# Substitutions in a minibinder against a thioesterase domain-containing protein

The target was a thioesterase domain-containing protein from Pseudomonadota.

Target sequence: MSKDFEQISIKPGFMKHNGGVLFRSISETEYEFKSIVNENHLNAAGITHGGYLSALVDAGAGTAAHRAAENAPCVTISLDLKFIGTTKVGDEIIGFTKIQKKTNTLVFLICHLQCKNKIIATASGVWKILKIKPSDLGPGG

Starting binder sequence: SFRKVGLTPEERAVLANQIPSFARWGDDVLEFIREDDEDSDDGSEDVEAFKDFVKTRRREIRELLQ

Computed backbone of the complex, before any changes:
Amino acid sequence: MSKDFEQISIKPGFMKHNGGVLFRSISETEYEFKSIVNENHLNAAGITHGGYLSALVDAGAGTAAHRAAENAPCVTISLDLKFIGTTKVGDEIIGFTKIQKKTNTLVFLICHLQCKNKIIATASGVWKILKIKPSDLGPGG
Amino acid sequence: SFRKVGLTPEERAVLANQIPSFARWGDDVLEFIREDDEDSDDGSEDVEAFKDFVKTRRREIRELLQ
């Protein structure tokens, strides 16, 4: 039975403003996300902005880190991106994320972005697993 | 990579030119992890796990270049 994509990044904020992300779990360590490029994602040259690709990876791979951490809240510590190819309006970008290691406090992962079966970016990332009690969040979060 | 993707010569050149920046990224993150774990007397599981991650990822990047 194939797994369906679900919408993520639907709360008010940066990624909702930029169209949200479709996400699915493939296995305990493998996750996928996707997005379709629109004109709000472009740089001045008319190709997809590297900043948008960075945000897309952060949202999609960050959700994978969250799921790998048994739905504990996670924050991005560092993200290293290599931009390899370009995309433009109408292109579908698919992200493939693999959780390489998880400790009690950190998640290490890789992520490839592809379009039309060609790699357009590759990333390495570290997320911190937060040990936040409700009382530690304080008012407003 | 969990999904193998062929790179053109131009794409390989772009990725290869960024290997030194990945090494620096690894060093910077490792330093951060060490500082965060300074209250551990036996060293950090996180430090060793991250070193292994960097080693594995460097190998994977090199394989993408072949």

All structures and binding effects described here were predicted by computation, not measured in a laboratory.

## Design 1: F2->V + R3->Y + F50->V

With F2->V + R3->Y + F50->V, the binder ranked worse than the starting sequence, which remained the working design. In the binder's N-terminal loop, F2 had rested against target F96, T97, K98 and I110, and R3 against target F96. F50, in the binder's second helix, had covered target F108 and V126. The variant could not be placed reliably. Valine may have been too short to replace either aromatic ring, but the substitutions were not tested separately.

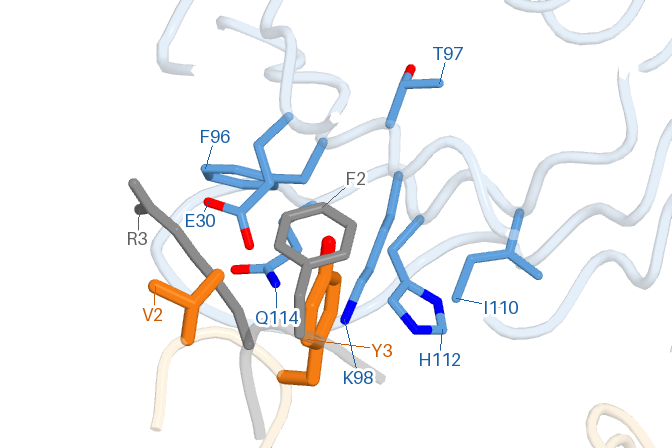
F2->V + R3->Y laid onto the earlier pose near target F96, K98 and I110, with old side chains gray, new ones orange and target residues blue. Only one of the repeated predictions is pictured each time, with dashes for its possible hydrogen bonds; only those that persist from model to model count as bonds in the text.

## Design 2: V5->M + F53->L + R57->N

V5->M + F53->L + R57->N ranked worse and was dropped. Binder loop residue V5 had touched target I119. In the binder's second helix, F53 had lain among target Q100, F108, L109, I110 and S124, while R57 had met target I110 and hydrogen-bonded to T122, S124 and the A123 backbone. No dependable complex emerged. The shorter helix side chains perhaps reached the target's strands less well.

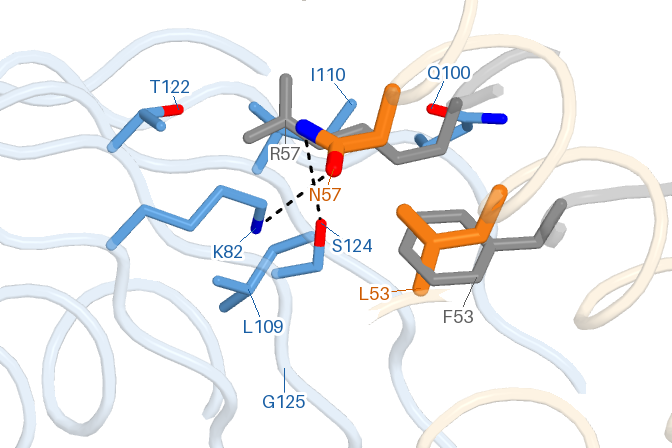
F53->L + R57->N beside target Q100, I110, T122 and S124.

## Design 3: R3->P

R3->P left the ranking about the same and was not adopted. Proline lay against target F96, as arginine had, suggesting that this binder loop position needed neither a long side chain nor a positive charge.

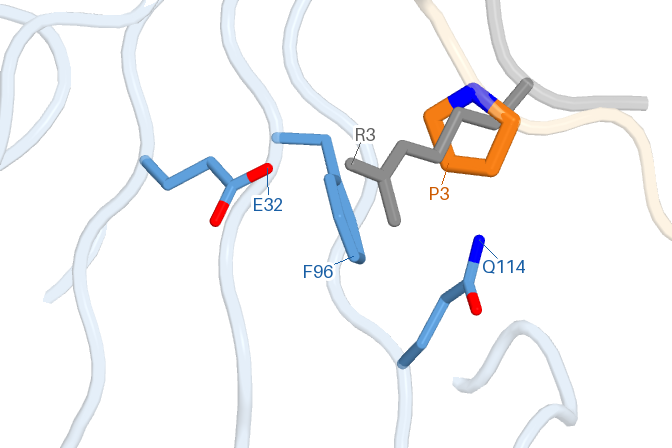
R3->P near target E32, F96 and Q114.

## Design 4: R57->E

On its own, R57->E ranked worse, so the working design kept arginine. The variant's position on the target was uncertain. Glutamate was shorter, opposite in charge and unable to donate side-chain hydrogen bonds. It probably gave up arginine's bonds to target T122, S124 and the A123 backbone, with nothing in this sequence to compensate.

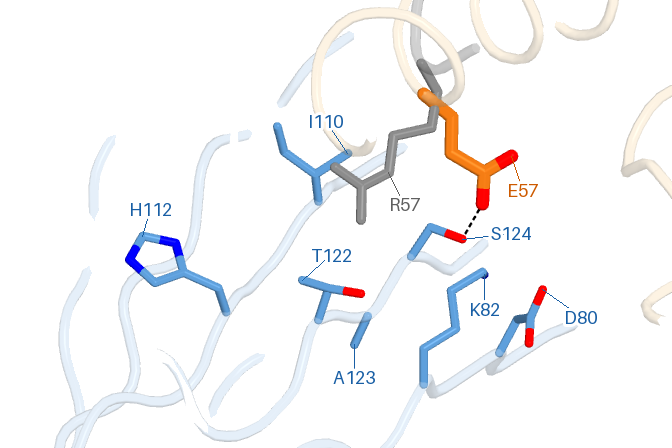
R57->E among target D80, I110, T122, A123 and S124.

## Design 5: D46->I + F53->Q

The pair D46->I + F53->Q ranked worse and was discarded. D46, early in the binder's second helix, had hydrogen-bonded to target loop residues T103 and T105 and touched target L106. Although the new contacts could not be established, chemistry suggested possible mismatches at both sites. Isoleucine offered the threonines no polar partner, and glutamine put an amide where binder F53 had covered a largely nonpolar surface.

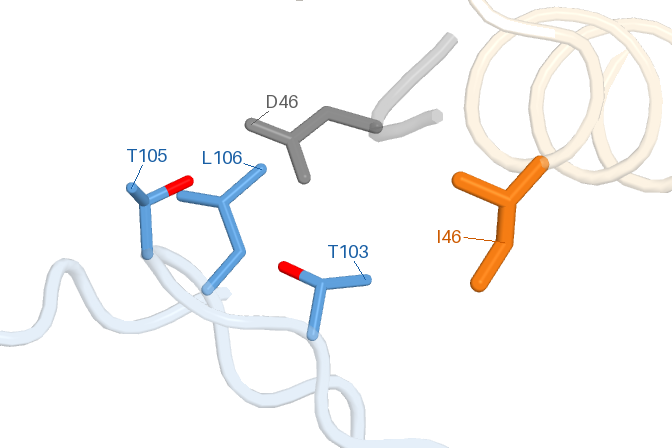
D46->I laid onto the earlier pose beside target T103, T105 and L106.

## Design 6: V5->P + G43->T + E60->S

The working design stayed in place after V5->P + G43->T + E60->S ranked worse. Binder V5 had contacted target I119. In the binder's second helix, E60 had hydrogen-bonded to target Q100, whereas G43 had no consistent partner. Proline might have distorted the loop, or serine fallen short of the target, but without a trustworthy model the cause remained open.

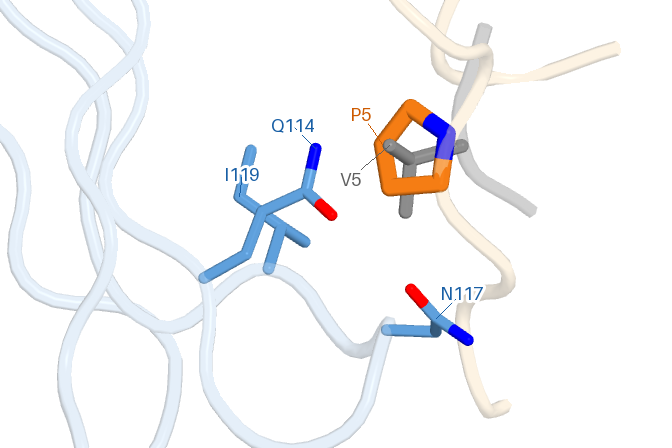
V5->P near target Q114, N117 and I119.

## Design 7: F2->L + W25->Y + E45->Y

F2->L + W25->Y + E45->Y ranked far worse and was rejected. W25, in the binder's first helix, had spread across target S78, D80, S124 and V126 and hydrogen-bonded to S78. Binder F2 had occupied the patch around target F96, while binder E45 had made no lasting contact. The variant found no convincing placement. Shrinking both contacting aromatic residues was a plausible cause, though their shares could not be separated.

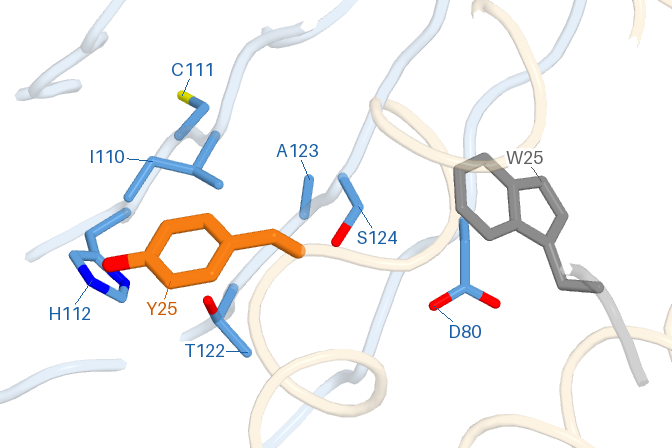
W25->Y laid onto the earlier pose, with target D80, I110, T122 and S124.

## Design 8: D52->E

The ranking was essentially unchanged by D52->E, which was not kept. Neither acid engaged the target steadily from this position in the binder's second helix. A hydrogen bond appeared between binder E60 and target H112, without evident benefit.

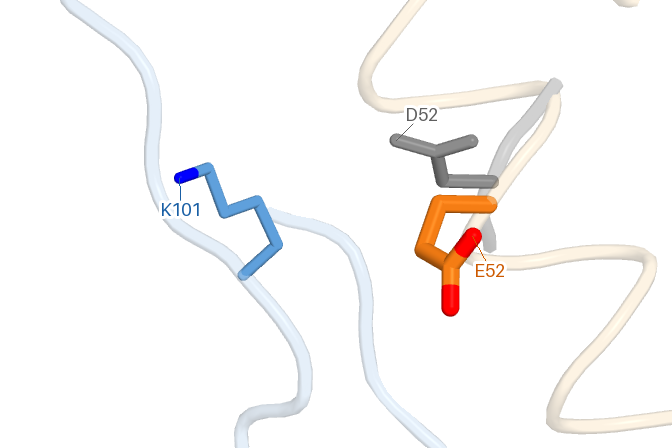
D52->E near target K101.

## Design 9: R12->K

R12->K ranked better and entered the working design. Neither arginine nor lysine held a contact with the target from this site in the binder's first helix. Elsewhere, the backbone of binder S1 gained a hydrogen bond to target E32, but the contacts did not explain how this conservative substitution helped.

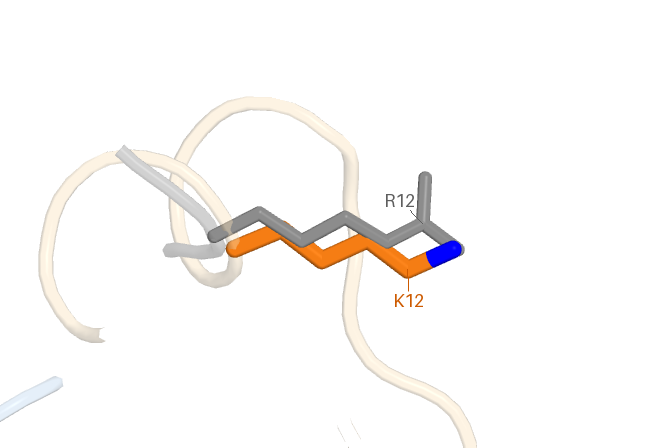
R12->K, with no target residue close enough to be drawn.

## Design 10: A23->L + D46->N

Adding A23->L + D46->N gave a design that ranked better, and both were carried forward. Binder N46 preserved the hydrogen bonds to target T103 and T105 and the contact with L106, so a negative charge appeared unnecessary there. Position 23, in the binder's first helix, had no regular target partner before or after.

Binder R3 picked up contact with target F96, and binder W25 with target G125. Meanwhile, target K82 lost its contact with binder L15 and its hydrogen bond to the binder's Q18 backbone, and a salt bridge from binder D52 to target K101 disappeared. These mixed changes singled out neither substitution.

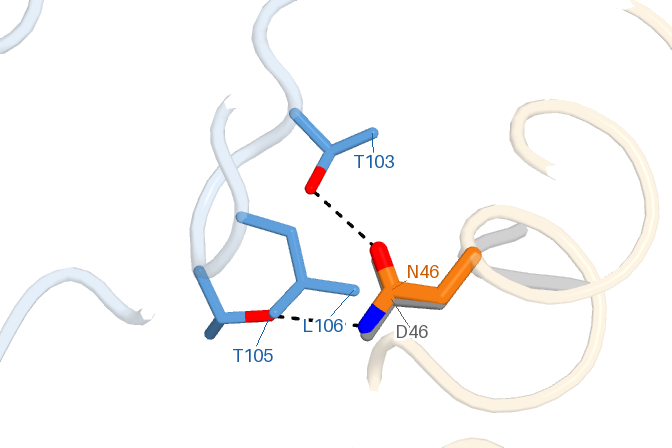
D46->N beside target T103, T105 and L106.

## Design 11: W25->M

The single substitution W25->M ranked far worse, and tryptophan was retained. Its rings had covered target S78, D80, S124, G125 and V126, whereas the methionine variant could not be positioned with confidence. A slender, flexible side chain presumably replaced neither that broad face nor the hydrogen bond to target S78. The result also made W25->Y a likely contributor in design 7.

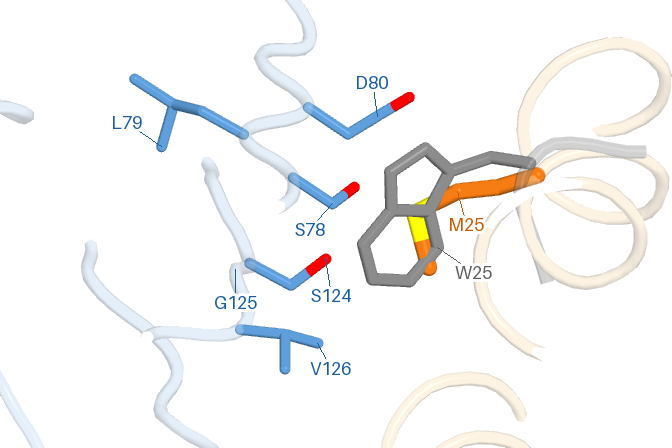
W25->M against target S78, D80, S124, G125 and V126.

## Design 12: L7->W + V14->L + L15->W

L7->W + V14->L + L15->W ranked worse and was set aside. In the binder's loop, W7 kept leucine's contact with target I119, hydrogen-bonded to that residue's backbone and reached target K118. In its first helix, W15 pressed against target I84 and T122, where leucine had only grazed T122. Binder L14 brushed target I84 but lost valine's faint contact with F83. The added contacts did not explain the decline, although the extra bulk may have been hard to accommodate.

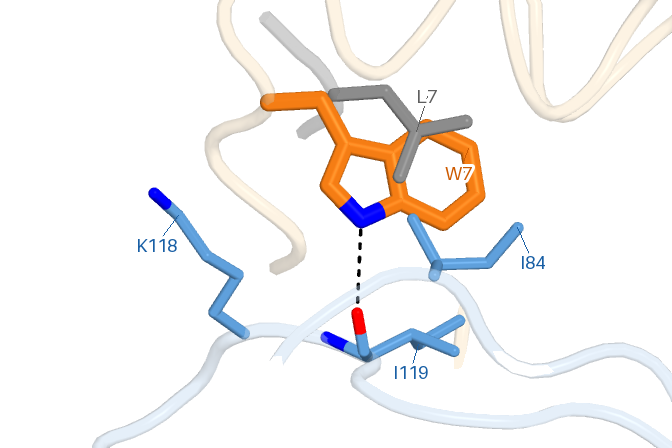
L7->W beside target I84, K118 and I119.

## Design 13: I33->M

With I33->M the binder ranked worse, so isoleucine stayed. From the binder's first helix, I33 had nestled against target L106 and F108, which methionine merely skimmed. The compact, branched side chain apparently fitted this hydrophobic patch more closely.

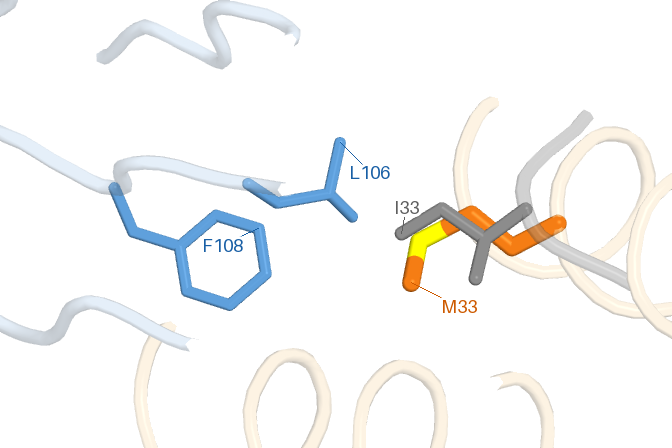
I33->M beside target L106 and F108.

## Design 14: L7->M

L7->M ranked better and joined the working design. Leucine had contacted target I119, and methionine reached both I119 and I84. Binder G6 gained a backbone-to-backbone hydrogen bond with target I119, and binder L15 and L64 gained contacts with target I84 and H112, respectively. Binder R3 lost touch with target F96. A flexible, unbranched chain seemed suited to bridging the target's isoleucines without tryptophan's bulk.

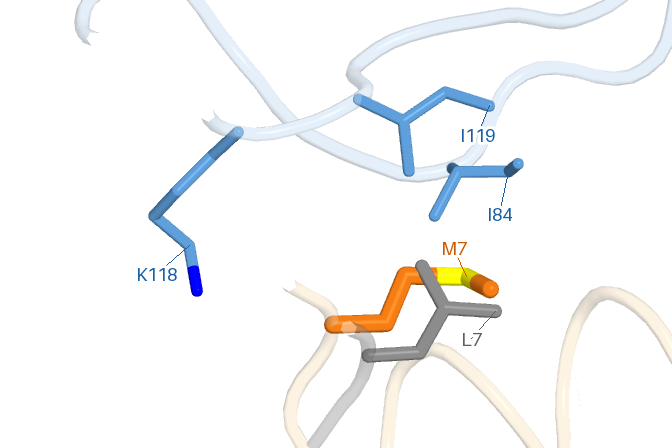
L7->M near target I84, K118 and I119.

## Design 15: R3->P + D37->M + L64->M

Together, R3->P + D37->M + L64->M ranked better and were all kept. Where binder R3 had lacked a stable contact, P3 met target F96 and formed a backbone hydrogen bond to target Q114. M37, at the end of the binder's first helix, replaced an unengaged aspartate and reached target L106. In its second helix, M64 leaned on target H112 as leucine had.

The binder's S1 backbone gained a hydrogen bond to target E30, and binder V5 reached target N117. Binder F2 and W25 lost contact with target T97 and G125, respectively, and binder G6 lost its backbone bond. New hydrophobic cover for target L106 was a plausible benefit, especially as R3->P alone had been neutral, but no design isolated it.

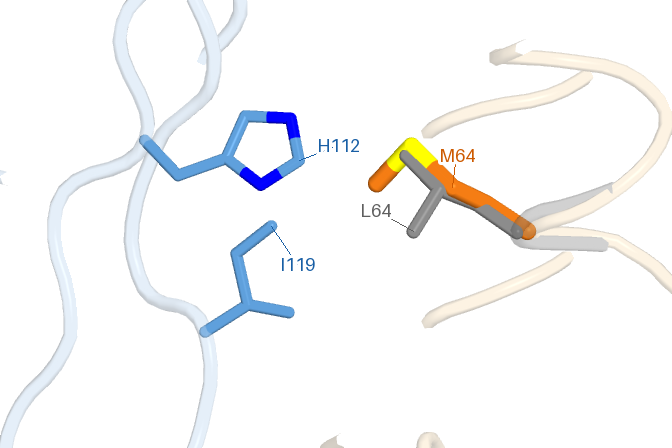
L64->M near target H112 and I119.

## Design 16: V14->K + E38->A + R57->E

The variant carrying V14->K + E38->A + R57->E ranked better and became the working design. In the binder's first helix, K14 lay against target F83 and I84, which valine had scarcely reached, probably because lysine offered a longer hydrocarbon stem. Binder loop position 38 remained without a steady partner. Binder E57 still touched target I110 but lost arginine's interactions with target T122, A123 and S124.

Elsewhere, binder D42 gained hydrogen bonds to the backbones of target N104 and T105, binder W25 regained target G125, and binder S21 lost its hydrogen bond to target K82. R57->E had ranked worse alone in design 4, so the accompanying or accumulated substitutions may have offset its cost. Nothing showed that glutamate itself helped.

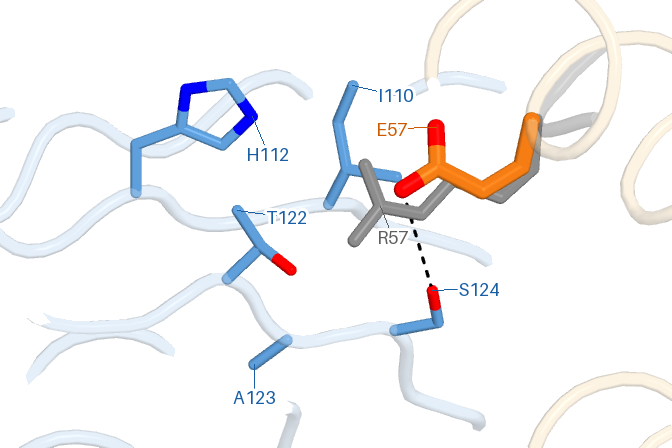
R57->E near target I110, H112, T122, A123 and S124.

## The final design

Design 16 was the best overall and ranked far better than the start, with a confidently predicted interface. It carried R3->P + L7->M + R12->K + V14->K + A23->L + D37->M + E38->A + D46->N + R57->E + L64->M.

Final binder sequence: SFPKVGMTPEEKAKLANQIPSFLRWGDDVLEFIREDMADSDDGSENVEAFKDFVKTERREIREMLQ

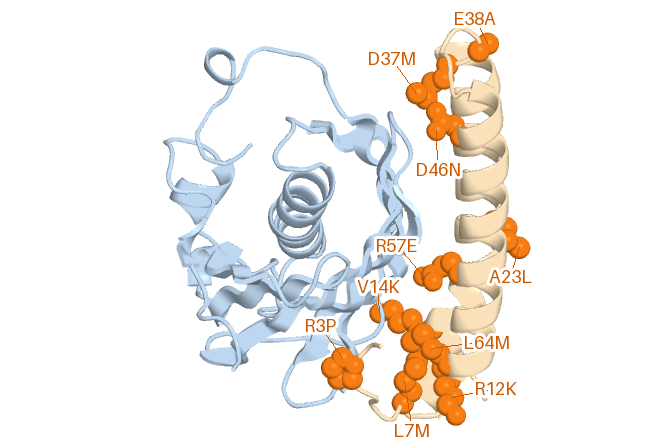
The whole final complex, with the target pale blue, the binder pale orange and side chains that differ from the start as orange spheres.

## What this target wanted from a binder

The predictions favored broad aromatic side chains over the target's strands. The clearest case was binder W25, which spanned target S78, D80 and S124 through V126. Binder F2 near target F96, and binder F50 and F53 around target F108, also appeared worth keeping, although they were replaced only in combinations.

Around these rings, the predictions favored well-fitted nonpolar chains: branched isoleucine at binder position 33 against target L106, and flexible methionine at position 7 between target I84 and I119. Combined substitutions gave more tentative support to binder P3, K14 and M37, and to a small hydrogen-bonding residue at position 46 facing target T103 and T105. Lysine was preferred at binder position 12 for no visible reason, and tolerance of glutamate at 57 seemed to depend on the surrounding sequence.

The predictions argued against shrinking the binder's interface aromatics, above all W25, and against methionine at 33. Less certainly, they also disfavored a nonpolar residue at 46, replacing V5, and enlarging positions 7, 14 and 15 together.